# Substitutions in a minibinder against a cupin domain-containing protein

The target was a cupin domain-containing protein.

Target sequence: MKISRIAGGLIFCLTLVSSPAQANHSYPPLSVLLSSSVSTIGQNISYPVGPAKITAAIVTMQPGQKTGWHKHEVPLFAYIMEGQLSVDYGSVGVKIYHAGDSFIEAFSTEHNGENTGREIVRIMAVFAGSQNIPNTIMEK

Starting binder sequence: NLQELVKQFLAAKDPKEKLKLLQQMKNEFIDEMTEIMKNYPGSEAADQADIMMTMMPTKFSSMKDELERML

Here is the predicted structure of the unmutated complex.
């Protein structure tokens, strides 16, 4: 009787420890996605001069869609929500980003994004811009 | 000018002609949006032009790729 009561109490304690803590383990108080003063291709970034304007958008790309060659003269934070994005940085080469990846997009350098996967691509894009500077400059 | 180019693009049947018109539409679009943002900073029109400049590259690229597949 005494050994079985101790064994019963141990099993109960182990059950309590394993149940609720495991359900919540994945969310620390702070999870840093990105902290950087450089772009994904190693360029220094700078905040634009003039009145600030934040633009936050979700970009959606179907399989095979391309952004075309373009550039940003303002810092762009990107978070891949869904799918796989390939970005061609010209002479620097191609980088591939997967769901859960965060990066600072190329700064003043033209690039071309493509959904090279079979699934939809969804990107949370945040432009740290100004009223005086376009967020995107498209190649003619 | 952009409205006229769009009418010509929609009316054209030849993929080679449509590709030429598409490039002209893209050039005129960039010029118009850039002028709005330059001349009316902080306005609602400039904000819409900025959003369009971010959205339209993918649309132009998709239309170009579709037409090139027809060649």
């Amino acid at each position: 009787m005494k050994i079985s009561r101790i064994a019963g109490g141990l099993i109960f304690c182990l059950t309590l420890v394993s149940s609720p803590a495991q359900a919540n383990h994945s969310y620390p108080p702070l999870s840093v996605l990105l902290s950087s003063s450089v772009s994904t291709i190693g360029q220094n970034i700078s905040y634009p001069v003039g009145p600030a304007k934040i633009t936050a958008a979700i970009v959606t790309m179907q399989p095979g869609q391309k952004t075309g060659w373009h550039k940003h003269e303002v810092p762009l934070f990107a978070y891949i929500m869904e799918g796989q994005l390939s970005v061609d940085y010209g002479s620097v080469g191609v980088k591939i980003y997967h769901a859960g990846d965060s990066f600072i997009e190329a700064f003043s350098t033209e690039h071309n994004g493509e959904n090279t996967g079979r699934e939809i691509v969804r990107i949370m894009a945040v432009f740290a811009g100004s009223q005086n500077i376009p967020n995107t400059i498209m190649e003619k | 000018n952009l409205q006229e180019l769009v009418k010509q693009f929609l009316a054209a049947k030849d993929p080679k002609e449509k590709l030429k018109l598409l490039q002209q539409m893209k050039n005129e679009f960039i010029d118009e949006m850039t002028e709005i943002m330059k001349n009316y900073p902080g306005s609602e029109a400039a904000d819409q032009a900025d959003i369009m400049m971010t959205m339209m590259p993918t649309k132009f690229s998709s239309m170009k790729d579709e037409l090139e597949r027809m060649l």

All structures and binding outcomes described here were computed rather than measured.

## 1. Asn27Glu

Asn27, in the binder's second helix, rested against target Lys140. The bottom line on Asn27Glu was that predicted binding was essentially unaffected. Glutamate lay against the same lysine without forming a salt bridge, perhaps because binder Asp31 already supplied one. The starting design remained the running best.

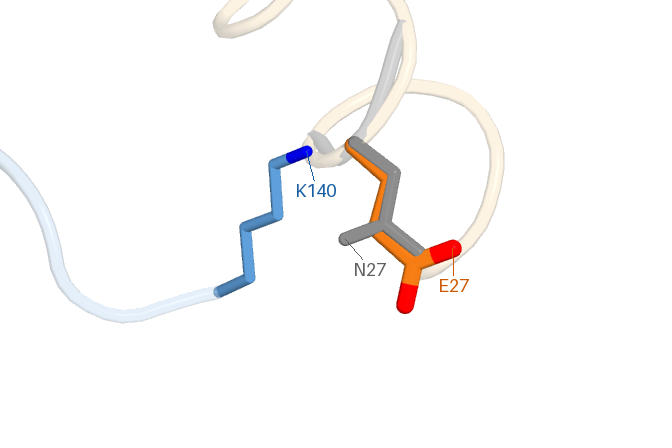
Asn27Glu beside target Lys140, with the old side chain in gray, the new one in orange and the target in blue. Throughout, dashed lines are the polar contacts of just the one model drawn; the discussion ignores those that don't recur across predictions.

## 2. Lys26His

Binder Lys26, in helix 2, lay along target Met138 and hydrogen-bonded to the backbone of target Glu139. Lys26His weakened predicted binding and was set aside. Histidine kept both interactions, but binder Ser61 and Ser62 lost their hydrogen bonds to the target's Lys66 backbone and Gln65, respectively. The shorter, stiffer side chain may have shifted how the binder sat.

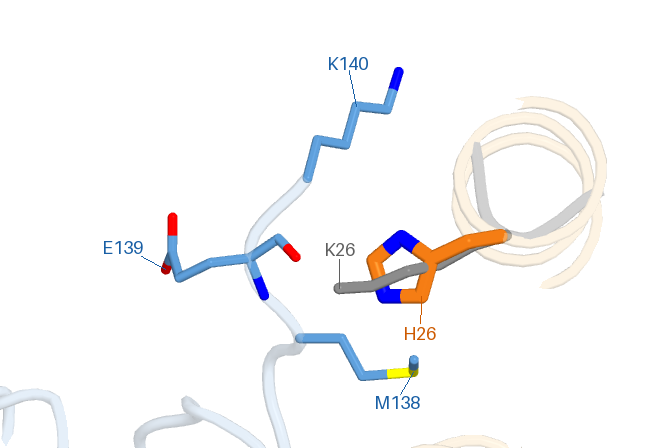
Lys26His near target Met138, Glu139 and Lys140, with the old binder superimposed on the new pose.

## 3. Pro41Tyr

Pro41, in a binder loop, only grazed target Gln131 and Asn132. The Pro41Tyr variant was one to drop, as it was predicted to bind worse. Tyrosine made the same marginal contacts, so these did not explain the loss. Proline's rigidity may have helped to shape the loop.

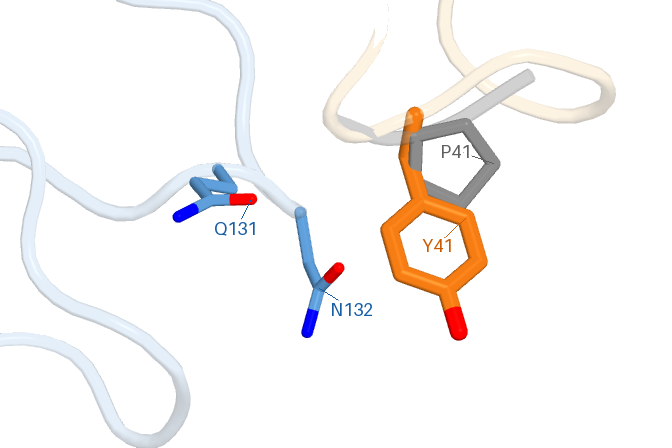
Pro41Tyr near target Gln131 and Asn132.

## 4. Thr58Ile

Thr58, in binder helix 3, leaned on target Gln65. The Thr58Ile variant gained predicted affinity and became the running best. Isoleucine settled against target Thr67, while the hydrogen bond from binder Ser61 moved along the target backbone from Lys66 to Gly68. A larger, fully nonpolar side chain probably covered this patch better, with no hydroxyl to strip of water.

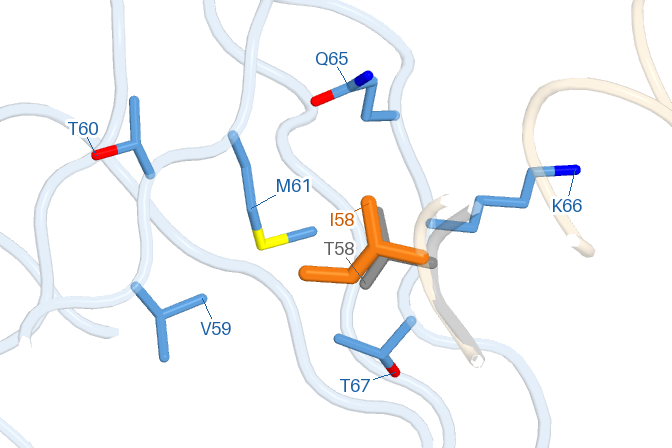
Thr58Ile among target Val59, Thr60, Met61, Gln65, Lys66 and Thr67.

## 5. Pro57Leu

Binder Pro57 sat within helix 3 and touched target Met138. With Pro57Leu on the binder, modelled binding was up against the running best, and the substitution was carried forward.

Leucine reached target Thr67 and His70 as well as Met138. Binder Ser61 returned its hydrogen bond from target Gly68 to the Lys66 backbone but stopped packing against that lysine, and binder Thr54 lost touch with target Phe127. The gain could have come from leucine's wider reach or from the removal of proline, which lacks the backbone NH used in helical hydrogen bonding.

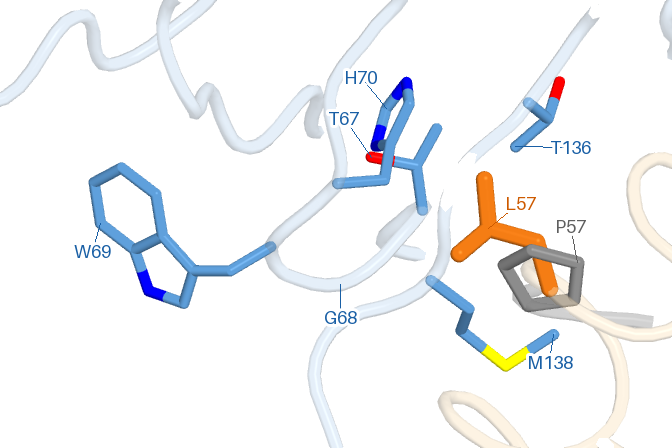
Pro57Leu with target Thr67, His70, Thr136, Met138 and neighboring residues.

## 6. Met37Phe

Met37, in binder helix 2, contacted target Pro134. After Met37Phe, the computed affinity was about the same, so methionine stayed. The ring also met Pro134, and binder Met53 picked up a contact with target Thr136. Methionine apparently covered the proline well enough already.

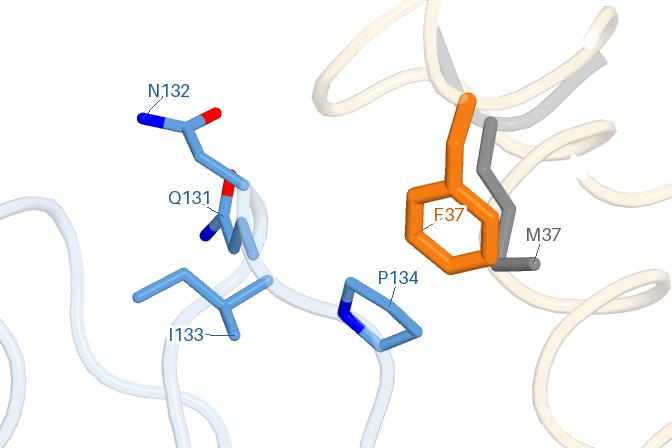
Met37Phe beside target Gln131, Asn132, Ile133 and Pro134.

## 7. Ser61Ala

Binder Ser61, in helix 3, hydrogen-bonded to the backbone of target Lys66. The net result of Ser61Ala was little change in predicted binding, and it was not adopted. Alanine lost the bond and merely brushed target Lys66, Thr67 and Gly68. That bond had already switched partners between variants and was probably worth little.

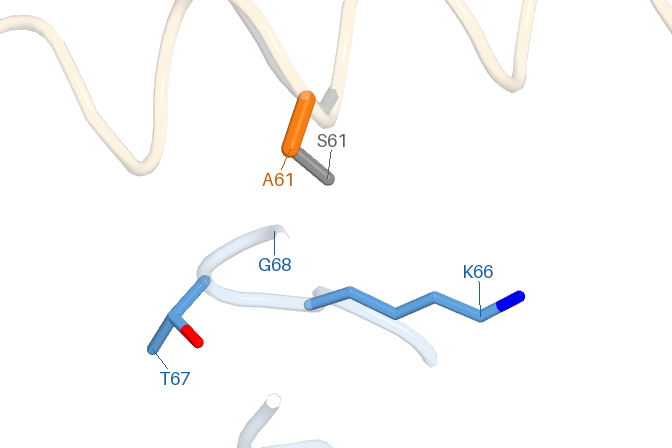
Ser61Ala next to target Lys66, Thr67 and Gly68.

## 8. Asp50Leu

Asp50, in binder helix 3, formed a salt bridge with target Lys53, nestled against target Pro134 and Asn135, and hydrogen-bonded to both the backbone and side chain of Asn135. Asp50Leu greatly weakened predicted binding and was discarded. The variant could not be placed reliably on the target, leaving no new contacts to interpret. Leucine resembles aspartate in shape but has no charge or hydrogen-bonding group on its side chain, so loss of the polar network was the likely cause.

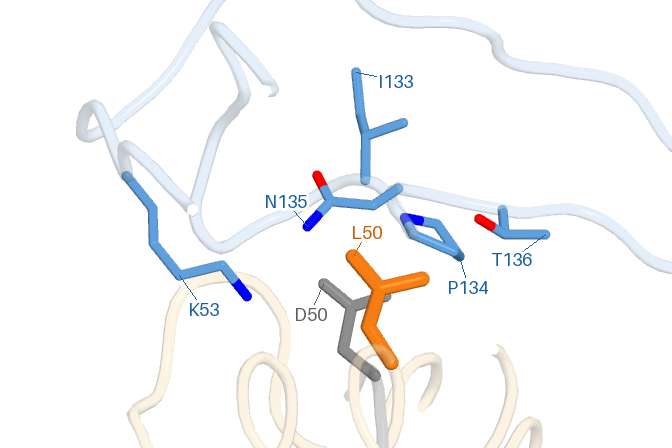
Asp50Leu overlaid on the earlier design's pose, near target Lys53 and Ile133 through Thr136.

## 9. Thr54Ala

Binder Thr54, in helix 3, made a hydrogen bond to target Thr136. The Thr54Ala variant brought no real gain or loss in predicted binding, and the running best stood. Alanine hardly reached Thr136, which suggested that the threonine's bond contributed little.

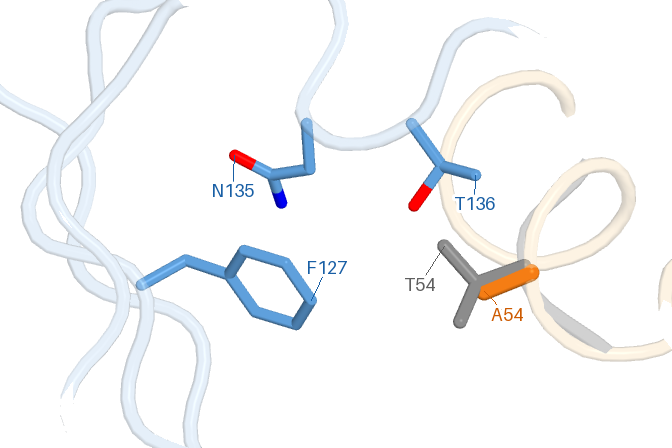
Thr54Ala near target Phe127, Asn135 and Thr136.

## 10. Met37Tyr

Binder Met37 still lay against target Pro134. The Met37Tyr variant roughly kept its predicted affinity and was not taken forward. Like phenylalanine, tyrosine touched Pro134 and came with a contact between binder Met53 and target Thr136. The site seemed indifferent to which of these large side chains covered it.

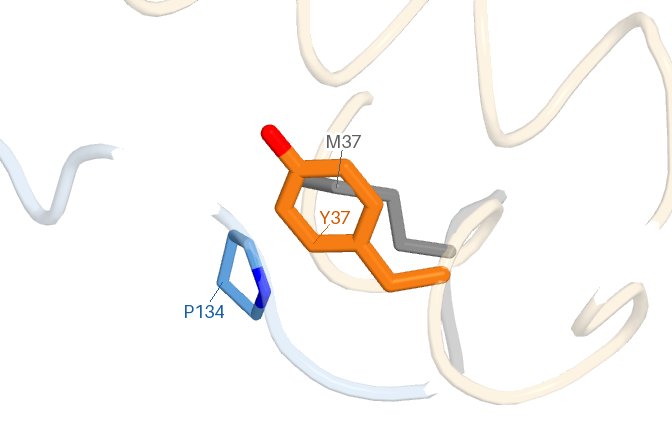
Met37Tyr beside target Pro134.

## 11. Leu57Ser

Binder Leu57 touched target Thr67, His70 and Met138. With Leu57Ser, computed binding was about flat against the running best, so leucine was retained. Serine kept the Met138 contact and hydrogen-bonded to the Thr67 backbone, while binder Ser61 regained its packing with target Lys66.

Since such different residues fared alike, the earlier gain at this position probably owed much to removing proline from the helix. Serine's new bond may also have offset its smaller contact surface.

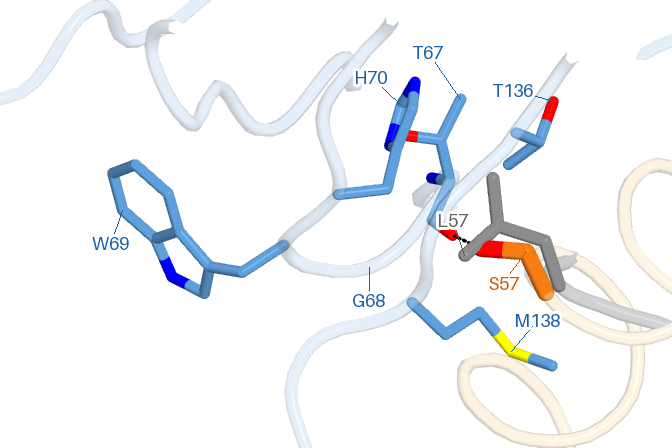
Leu57Ser with target Thr67, His70, Thr136, Met138 and neighboring residues.

## 12. Asn27Glu

Asn27Glu came up again, now on a binder carrying Leu57 and Ile58, in which Asn27 still touched target Lys140. After the substitution, the expected affinity was much the same, and asparagine stayed. Glutamate again met Lys140 without a salt bridge, so an opposite charge nearby seemed insufficient by itself.

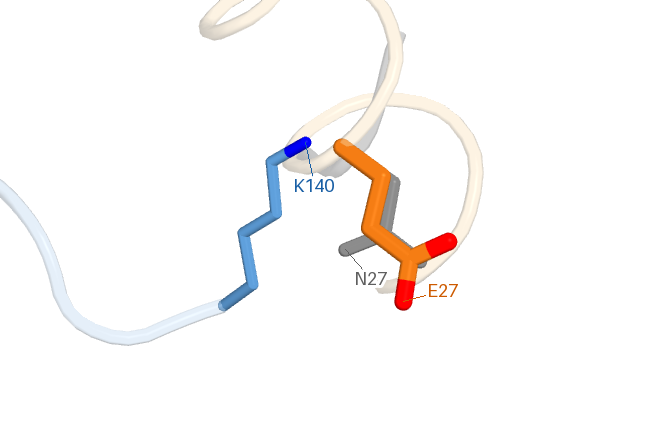
Asn27Glu next to target Lys140.

## 13. Thr54Phe

Binder Thr54 still held its hydrogen bond to target Thr136. The bottom line on Thr54Phe was improved predicted binding, and this variant became the running best.

Phenylalanine gave up the bond but lay against Thr136 and reached Val59, Ala125 and Phe127 on the target's strands. Binder Met53 and Leu57 also gained contact with Thr136. The ring probably filled a hydrophobic patch that threonine and alanine were both too small to cover, which would explain why those two had fared alike.

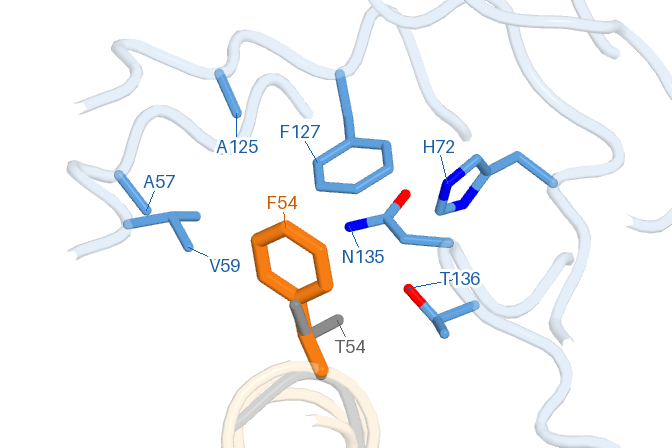
Thr54Phe among target residues including Val59, Ala125, Phe127 and Thr136.

## 14. Asp65Trp

Binder Asp65, toward the end of helix 3, had only a glancing contact with target Lys66. Asp65Trp weakened modelled binding and was left behind. Tryptophan found no lasting partner on the target. The contacts gave no clear cause, though a loose electrostatic attraction to Lys66 may have been lost.

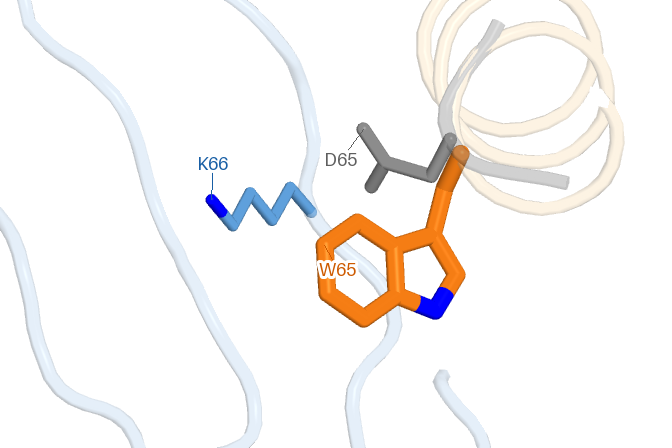
Asp65Trp near target Lys66.

## 15. Lys26Trp

Binder Lys26 still touched target Met138 and bonded to the backbone of target Glu139. The Lys26Trp variant was dropped, being predicted to bind far worse.

Tryptophan stayed against Met138 but lost the backbone bond. Binder Phe29, Ile30 and Met53 came away from target Met138, Lys140 and Thr136, respectively, and new bonds from binder Ser61 to the backbones of target Thr67 and Gly68 did not compensate. The bulky ring likely disturbed the fit of the target's C-terminal stretch. Together with Lys26His, this suggested that the site suited lysine's flexibility, its charge, or both.

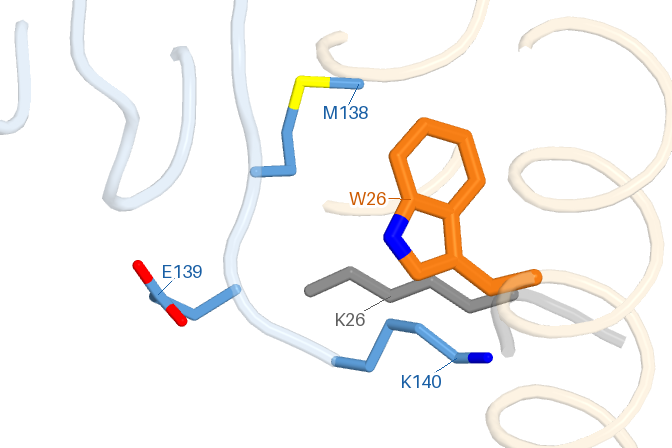
Lys26Trp beside target Met138, Glu139 and Lys140.

## 16. Asp47Gln

Asp47, in binder helix 3, formed a salt bridge with target Lys53. The Asp47Gln variant lost predicted affinity and was not kept. Neutral glutamine made no persistent target contact, and binder Phe54 and Leu57 parted from target Ala125 and Thr136, respectively. The charge pair probably helped to seat the rest of the helix.

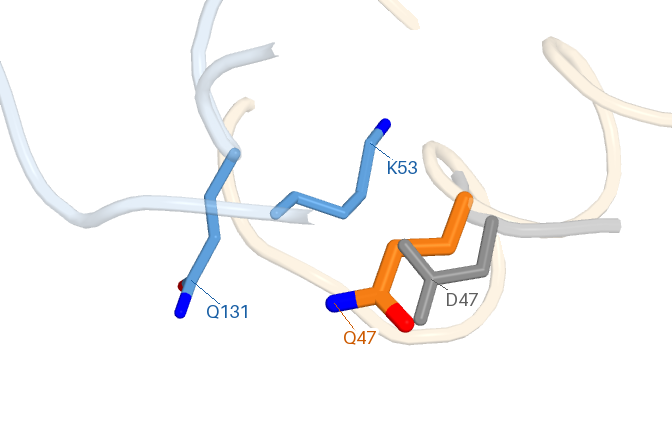
Asp47Gln near target Lys53 and Gln131.

## 17. Asp50Thr

Binder Asp50 still paired with target Lys53, touched target Pro134 and hydrogen-bonded to target Asn135. With Asp50Thr, predicted binding was sharply down against the running best, and aspartate was retained.

Threonine merely rested on Asn135, without the salt bridge or hydrogen bonds. Binder Met53 and Leu57 also lost target Thr136, and binder Phe54 lost target Ala125. With both leucine and a small polar residue faring so poorly, the carboxylate itself appeared to matter.

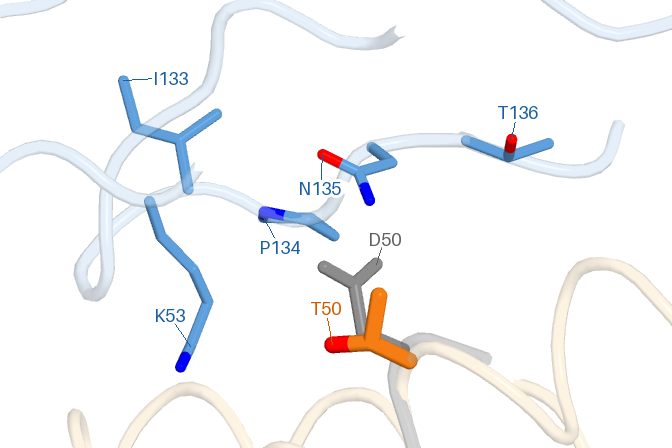
Asp50Thr with target Lys53 and Ile133 through Thr136.

## 18. Val6Ile

Val6, in binder helix 1, had no consistent contact with the target. After Val6Ile, the computed affinity was about the same, and valine stayed. Isoleucine did not engage the target either, as might be expected of a conservative change away from the interface.

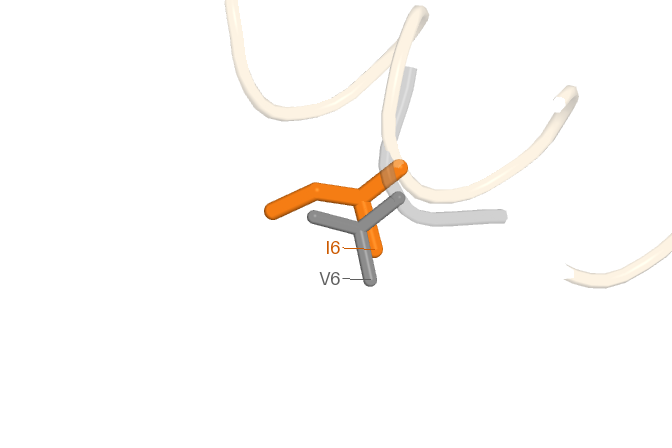
Val6Ile, with no target residue close enough to be drawn.

## The final design

The best design overall was variant 13, carrying Thr58Ile, Pro57Leu and Thr54Phe, all in helix 3. It was predicted to bind far better than the starting design, and its interface was modelled with confidence.

Final binder sequence: NLQELVKQFLAAKDPKEKLKLLQQMKNEFIDEMTEIMKNYPGSEAADQADIMMFMMLIKFSSMKDELERML

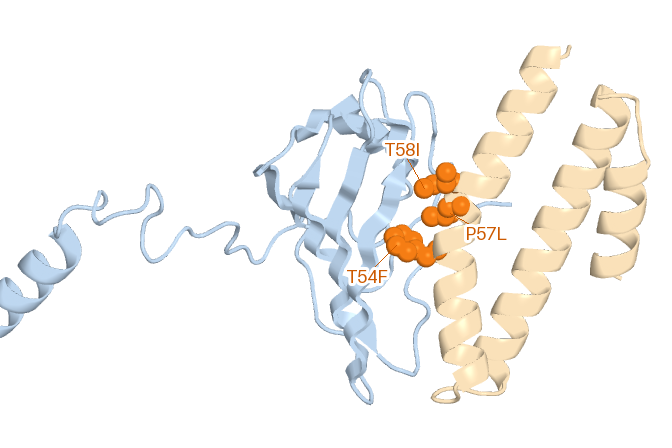
The final complex, with the target in pale blue, the binder in pale orange and the side chains that differ from the start as orange spheres.

## What this target wants from a binder

The predictions favored an acidic anchor beside a hydrophobic face on binder helix 3. Asp50 and Asp47 paired with target Lys53, and Asp50, the costlier to replace, also bonded to target Asn135. The binder did best with phenylalanine at 54, over target Val59, Ala125 and Phe127, and with isoleucine at 58, which ended up against target Met61, Gln65 and Thr67. At binder position 57, leucine beat proline, and serine did about as well as leucine.

Along the target's C-terminal stretch, the predictions favored lysine at binder position 26. It surrounded target Met138 together with binder Phe29, Ile30, Met53, Leu57 and Phe60, although of these neighbors only position 57 was varied. The substitutions tried at binder positions 6, 27, 37 and 61 made little predicted difference.

The predictions argued against removing the binder's carboxylates at 47 and 50, placing rings at 26, leaving proline at 57, and exchanging the peripheral Pro41 or Asp65 for large aromatics that found little target surface to cover.